Engineer: The target is a [ribosomal protein bS18]-alanine N-acetyltransferase from Halanaerobiaceae, and the binder is a nanobody.

Target sequence: MYIEIVSMKETHLDDVLRIEEDSFPDPWSLRSFCREIKENPYAHYFVALNSSKVIGYIGGWVIIDELHITNLAVDPLYRRKGIARKLLNRLVVRAKQEGSLRVTLEVRVSNSSAIALYKKYGFIPVGCRPKYYTNDHEDALIMWKEIIDEGE

Starting nanobody: QWQLVESGGGLVQAGGSLRLSCTASGFTFSWYNMAWYRQTAGNEREWVAFITSTGHPAYAKSVKGRFTISRDNAKNTVYLQMNSLKPEDTAVYYCATFTLRDLFGGIANYWGQGTPVTVSS

A model of the two together, with the target as the first chain:
Amino acid sequence: MYIEIVSMKETHLDDVLRIEEDSFPDPWSLRSFCREIKENPYAHYFVALNSSKVIGYIGGWVIIDELHITNLAVDPLYRRKGIARKLLNRLVVRAKQEGSLRVTLEVRVSNSSAIALYKKYGFIPVGCRPKYYTNDHEDALIMWKEIIDEGE
Amino acid sequence: QWQLVESGGGLVQAGGSLRLSCTASGFTFSWYNMAWYRQTAGNEREWVAFITSTGHPAYAKSVKGRFTISRDNAKNTVYLQMNSLKPEDTAVYYCATFTLRDLFGGIANYWGQGTPVTVSS
């Protein structure tokens, strides 16, 4: 299996939307992704490719010294193969190059698999946003991780 | 009970200034990213500015350099200083807690009631 991680482009969006609709009860629209990759100066988005097919993606905003992850998903057929970690690493490297010192995200409290992944990647839960998701009023867990550059 | 209460809107001439305030109660304000949105009749709410829980601001291109968002965690308040106002800034302004997934089409925010701003020539 040949995995390549590249910047998200419009040509990837059909595959991205397929994965998005399969992964989230509140999927982003094509318009939302287009605005992120074309119009948002804070945004950085990547896809994971298996021989040209999108099998995962990640995105976030870099604001001063903070990376805010907006989206992370992996095609169900390719889960548990380290793809989410590779995507996380790529975005965090870009964010560090842009001056980020820490990373944060929100995740549905019911999303046990994502929470476990984020904990394994070093995120720590720090709070909750009640009724955060408008489609079903589910709470969001707030998680943070420090980006450490030990001079290497 | 969570509350977000906006104030400071009104009628102002073009070139003028207004300062909007949003006071929060019923939750730990310092944990939350806060945003201002605005809405004109017949249109969706659009993002104006946001400020992270750690005080880092960001602005929509249409207001950058004219508007300043700030927060005072001791007073549970977020502010929007609006300078050099234009008729196109006429809208109802809403304070919100926000999700990043919502800034471009989805809604996962807790909203205030809004405060109307009218900018006349």
């Amino acid at each position: 299996m040949y995995i390549e991680i590249v910047s998200m482009k419009e040509t990837h969006l059909d595959d991205v939307l397929r994965i998005e609709e399969d992964s989230f009860p509140d999927p982003w629209s094509l318009r939302s992704f287009c605005r992120e990759i074309k119009e948002n100066p804070y945004a950085h988005y990547f896809v994971a490719l298996n021989s040209s097919k999108v099998i995962g993606y990640i995105g976030g905003w870099v604001i001063i010294d903070e990376l805010h992850i907006t989206n992370l998903a992996v095609d169900p057929l390719y889960r548990r193969k380290g793809i989410a970690r590779k995507l996380l690493n790529r975005l965090v490297v870009r964010a560090k190059q842009e001056g980020s010192l820490r990373v944060t995200l929100e995740v549905r409290v019911s999303n046990s698999s994502a929470i476990a992944l984020y904990k394994k990647y070093g995120f720590i839960p720090v709070g909750c946003r009640p009724k955060y998701y408008t489609n079903d009023h589910e709470d969001a867990l707030i998680m943070w991780k420090e980006i450490i550059d030990e001079g290497e | 009970q969570w509350q977000l209460v906006e104030s400071g809107g009104g009628l102002v001439q073009a070139g003028g200034s207004l300062r909007l305030s949003c006071t929060a109660s019923g939750f730990t304000f310092s944990w939350y990213n806060m945003a201002w949105y605005r809405q004109t009749a017949g249109n969706e709410r659009e993002w104006v500015a946001f400020i992270t829980s750690t005080g880092h601001p960001a602005y929509a291109k249409s207001v950058k350099g004219r508007f300043t968002i700030s927060r005072d965690n001791a007073k549970n308040t977020v502010y929007l200083q609006m300078n050099s106002l234009k008729p196109e800034d006429t809208a109802v302004y809403y304070c919100a807690t926000f999700t990043l997934r919502d800034l471009f089409g989805g809604i996962a925010n807790y909203w205030g009631q809004g405060t109307p701003v009218t900018v006349s020539s």

How does it sit?

Analyst: All structures and binding effects here are computational estimates that only experiments could confirm. Numbering is sequential along each chain, with no antibody scheme.

In the binder's CDR3 loop, Arg101 forms salt bridges with target Glu20 and Asp26, while Leu103 and Phe104 rest against target Trp61. CDR2 lies along the target from Trp61 to His68, and CDR1 meets target Gly127 and Arg129. This design is our first reference.

Engineer: What does H56N+N109P do?

Analyst: It is predicted to boost binding and becomes the reference. In CDR2, Asn56 keeps histidine's hydrogen bond to target Asp65 and adds one to the target's Ile63 backbone. In CDR3, Pro109 settles against target Tyr132 and Thr134, which asparagine only grazed. Salt bridges to target Arg31 and Asp26 disappear elsewhere. Either substitution could be responsible for the gain.

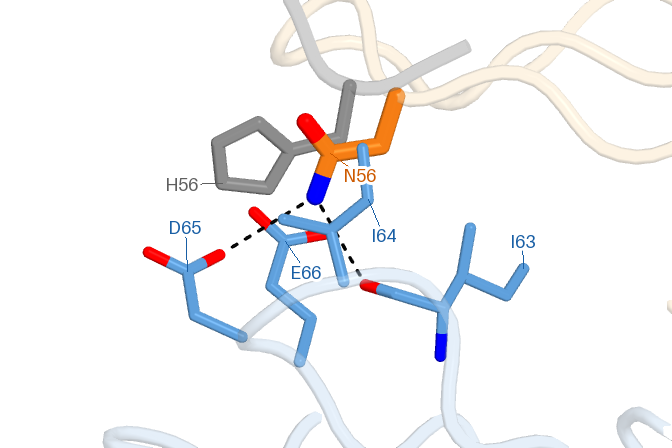
H56N, with the old side chain gray, the new one orange, and target Ile63, Ile64, Asp65 and Glu66 blue. Here and below, any dashes link polar atoms that lie close in one sampled model; the text follows the consensus of the predictions, so the two can differ.

Engineer: And N56M at that same CDR2 position?

Analyst: Predicted binding is about the same, so Asn56 stays. Methionine gives up the hydrogen bonds but lies against target Ile63, Ile64 and Glu66, suggesting that packing can compensate.

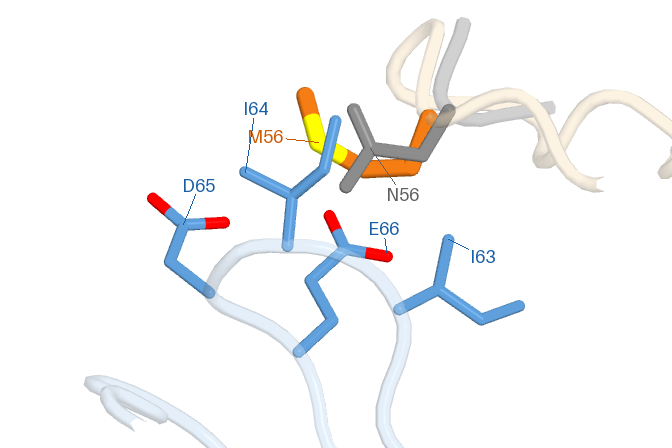
N56M beside target Ile63, Ile64, Asp65 and Glu66.

Engineer: What about A58L, also in CDR2?

Analyst: It leaves predicted binding essentially unchanged and is not kept. Leucine touches target Tyr42 and Trp61 just as alanine does. Elsewhere, some packing is gained while backbone hydrogen bonds to target Tyr132 are lost.

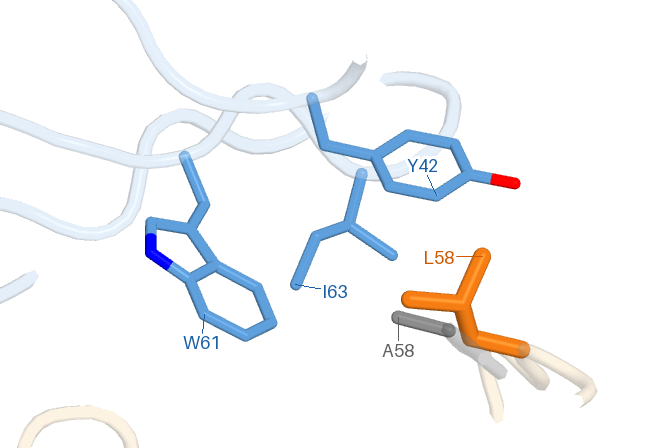
A58L with target Tyr42, Trp61 and Ile63.

Engineer: How does N56F+T99W fare?

Analyst: This design is predicted to diminish binding. Phe56 touches only target Ile64, without asparagine's hydrogen bonds. In CDR3, Trp99 loses threonine's packing and backbone hydrogen bond with target Tyr132 and finds no lasting partner. The binder shifts, perhaps to accommodate one or both large rings.

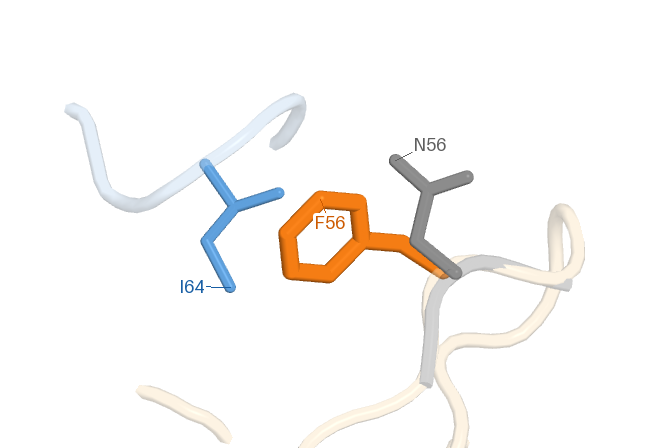
N56F near target Ile64, with the old binder laid onto the new pose.

Engineer: And N56V+A58L?

Analyst: The pair is predicted to diminish binding sharply. No reliable placement emerges, so there are no new contacts to interpret. Since A58L alone is tolerated, suspicion falls on Val56 or the combination.

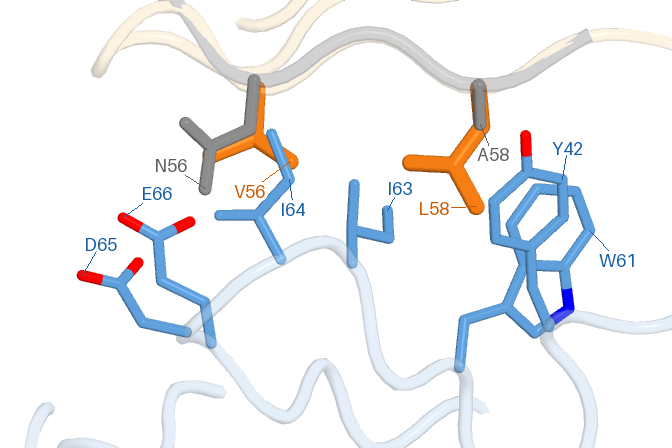
N56V+A58L laid onto the earlier design's pose, near target Tyr42, Trp61 and Ile63 through Glu66.

Engineer: What happens with I107V+A108L in CDR3?

Analyst: Predicted binding holds level, and the reference stands. Val107 preserves isoleucine's contact with target Thr134. Binder Ala108 only brushes that residue and leucine makes no stable contact, so little seems to be at stake there.

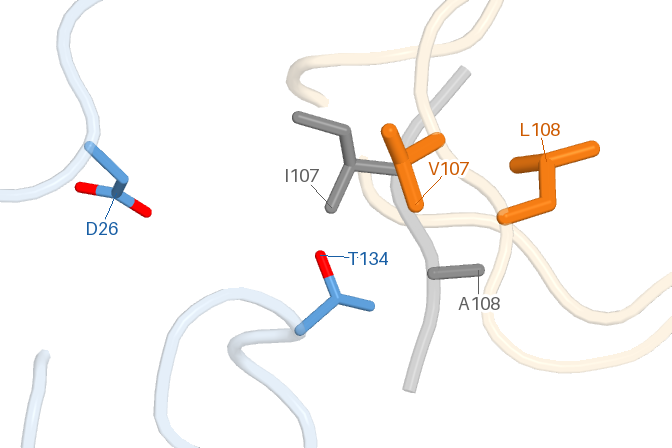
I107V+A108L with target Asp26 and Thr134.

Engineer: What about W31L in CDR1?

Analyst: Leucine is predicted to boost binding, and it carries forward. Old and new residues use their backbone to hydrogen-bond with target Arg129, so the contacts do not explain the gain.

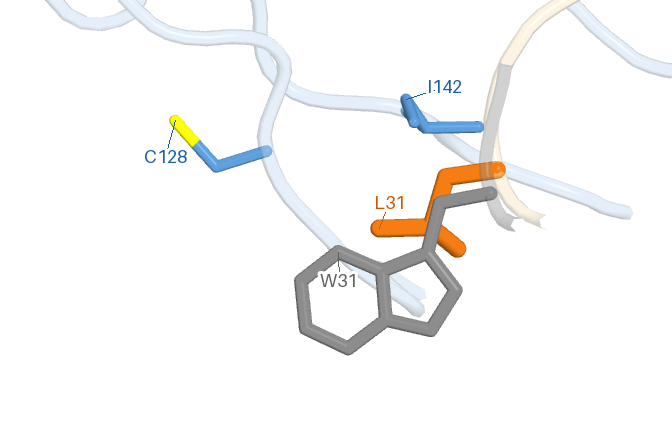
W31L beside target Cys128 and Ile142.

Engineer: And G105R in CDR3?

Analyst: That substitution is also predicted to boost binding and joins the reference. Glycine has no steady partner, whereas Arg105 forms a salt bridge with target Asp26, hydrogen-bonds to its backbone and leans on target Trp28. A long, positive side chain plausibly suits this acidic and aromatic patch, although binder Asn56 loses a hydrogen bond to target Glu66.

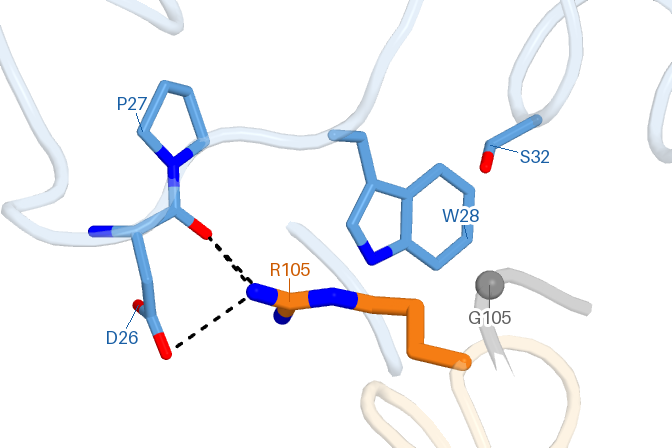
G105R with target Asp26, Pro27, Trp28 and Ser32.

Engineer: How does T52D in CDR2 compare?

Analyst: It is predicted to diminish binding. Binder Thr52 hydrogen-bonds to target Glu66 and rests against target His68. Aspartate gains a hydrogen bond to that histidine but puts a negative charge beside the glutamate, and the repulsion probably outweighs the new bond.

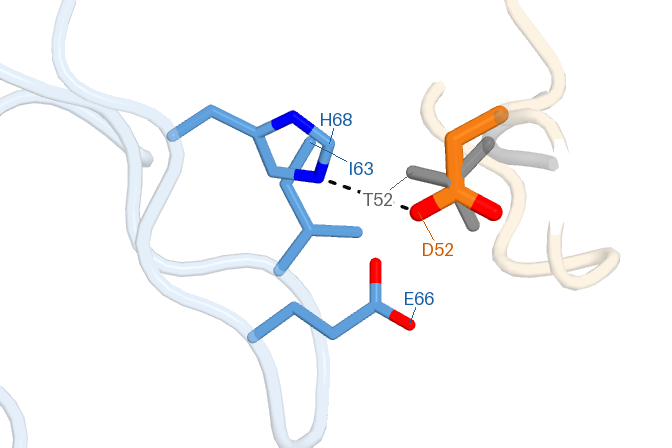
T52D among target Ile63, Glu66 and His68.

Engineer: What does R101Q+F104D do in CDR3?

Analyst: Together they are predicted to diminish binding. Gln101 lacks arginine's salt bridge to target Glu20 and its contacts with target Phe24 and Trp28. Asp104 abandons phenylalanine's packing against target Arg35 and Trp61. The binder moves, taking the glutamine to target His68 and the aspartate to target Arg108 and Asn111. These new contacts apparently cannot repay the losses, though neither substitution can be blamed alone.

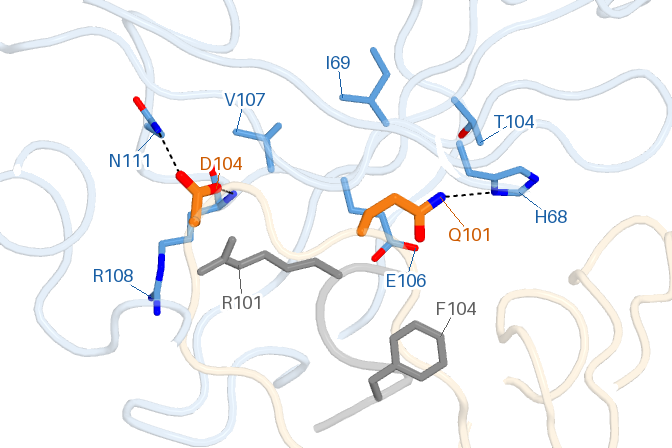
R101Q+F104D with target His68, Glu106, Val107, Arg108 and Asn111.

Engineer: And T54H+R101N?

Analyst: This pair, too, is predicted to diminish binding. In CDR2, His54 retains threonine's hydrogen bond to target Glu66 and adds packing against target Arg102 and Trp144. Binder Asn101 still meets target Trp28 but cannot form the salt bridge to target Glu20. Losing arginine looks the likelier cause, but this design does not isolate it.

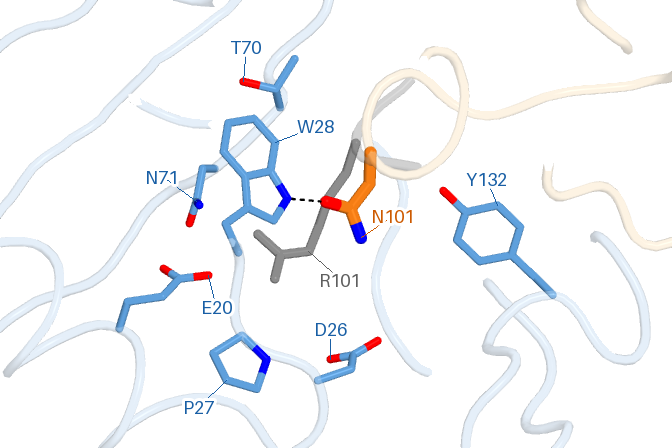
R101N with target Glu20, Asp26, Trp28 and Thr70.

Engineer: What about R105K?

Analyst: Little changes in predicted binding, and Arg105 stays. Lysine only skims target Asp26, Pro27 and Trp28, so arginine's specific bonds appear dispensable. A long, positive side chain nearby may be enough.

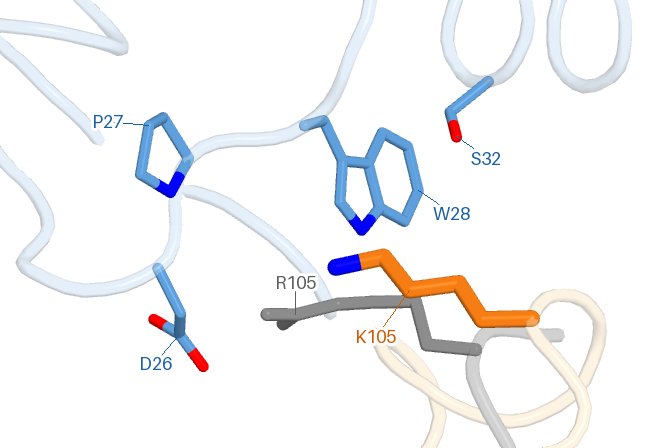
R105K beside target Asp26, Pro27, Trp28 and Ser32.

Engineer: How does F98V+L100V in CDR3 fare?

Analyst: It is predicted to boost binding greatly and becomes the reference. Val98 loses phenylalanine's backbone hydrogen bond to target Arg129 and just grazes target Tyr132. Val100 meets target Trp61, His68 and Thr70, as leucine does. Elsewhere, binder Arg101 regains its salt bridge to target Asp26, and binder Pro57 and Pro109 gain packing against target Ile64 and Thr134, respectively. Smaller side chains may let the loops seat better, but the credit belongs to the pair.

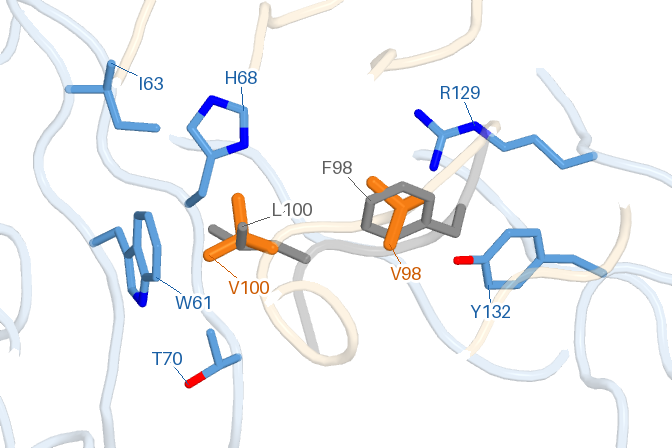
F98V+L100V with target Trp61, His68, Thr70, Arg129 and Tyr132.

Engineer: And N56F+P109N?

Analyst: That combination is predicted to diminish binding severely. Phe56 lies against target Ile64, Asp65 and Glu66 without asparagine's hydrogen bonds. Asn109 trades proline's packing against target Tyr132 and Thr134 for a hydrogen bond to that tyrosine's backbone. Binder Thr52, Pro57 and Thr99 also lose contacts, which suggests a disturbance spreading through both loops.

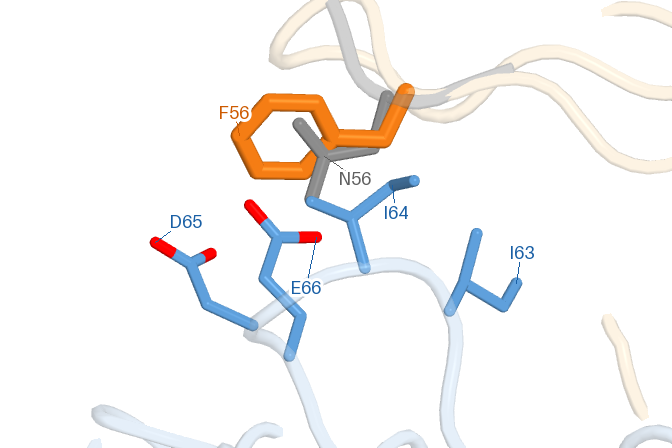
N56F beside target Ile63, Ile64, Asp65 and Glu66.

Engineer: What happens with V98Y+A108S?

Analyst: The design is predicted to diminish binding greatly. Before and after, binder positions 98 and 108 only brush target Tyr132 and Thr134, respectively, so direct contacts explain little. Despite some gains elsewhere, binder Trp47, Thr52 and Pro57 lose contacts with target Trp61, Glu66 and Ile64. An aromatic ring at 98 may hinder seating, consistent with F98V+L100V, but Ser108 could contribute.

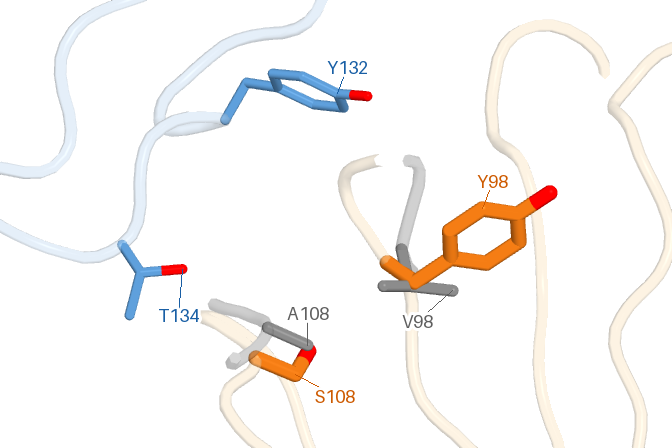
V98Y+A108S with target Tyr132 and Thr134.

Engineer: And N56V+R101V?

Analyst: These substitutions are predicted to diminish binding. Val56 offers packing but no hydrogen bonds to target Ile63 or Asp65. Val101 stays against target Trp28 and Thr70 but loses the salt bridges to target Glu20 and Asp26. Lost polar contacts are a plausible cause. The binder still has a defined pose, so Val56 does not always prevent one.

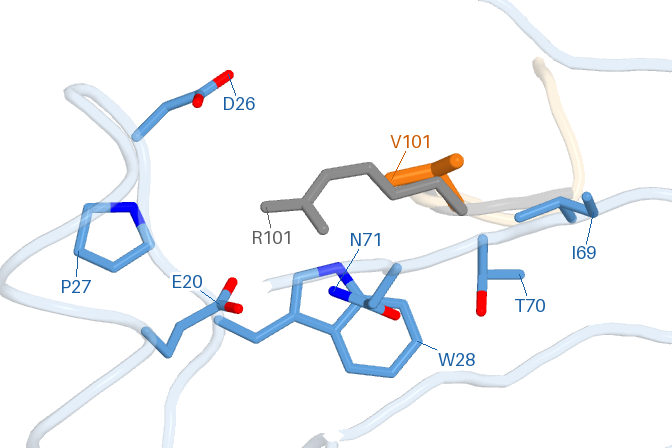
R101V with target Glu20, Asp26, Trp28 and Thr70.

Engineer: Which design ranks highest overall?

Analyst: The one carrying W31L+H56N+F98V+L100V+G105R+N109P, a set predicted to boost binding greatly over the start, with a confidently modelled interface.

Its sequence: QWQLVESGGGLVQAGGSLRLSCTASGFTFSLYNMAWYRQTAGNEREWVAFITSTGNPAYAKSVKGRFTISRDNAKNTVYLQMNSLKPEDTAVYYCATVTVRDLFRGIAPYWGQGTPVTVSS

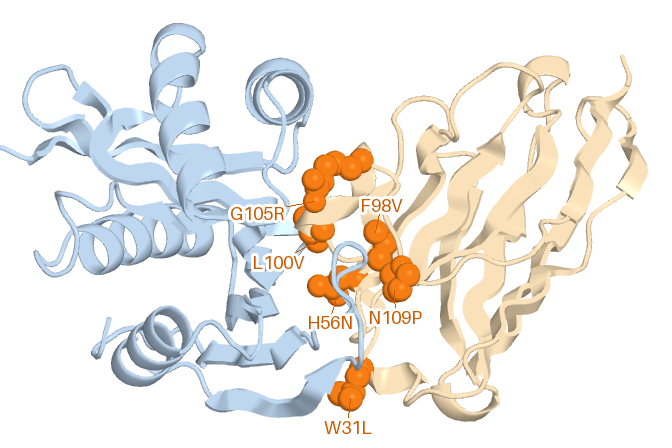
The whole final complex, with the target pale blue, the binder pale orange and side chains that differ from the start as orange spheres.

Engineer: So what does this target want from a binder?

Analyst: The predictions favor a CDR3 with arginine at 101, reaching target Glu20 and Asp26 while lying against target Trp28. Every design replacing it fares worse, though each carries another substitution. They also favor hydrophobic binder residues around target Trp61: Val100, Leu103, Phe104 and framework Trp47. Binder Thr99 and Pro109 hold target Tyr132. Valines at binder positions 98 and 100 are preferred as a pair, as are leucine at 31 and arginine or lysine at 105.

In CDR2, the predictions favor neutral hydrogen-bonding side chains, Thr52, Thr54 and Asn56, facing target Asp65 and Glu66, although methionine also serves at 56. They argue against a negative charge at binder position 52. On evidence from paired substitutions only, they also discourage phenylalanine or valine at 56, aromatic bulk at 98 or 99, and aspartate at 104.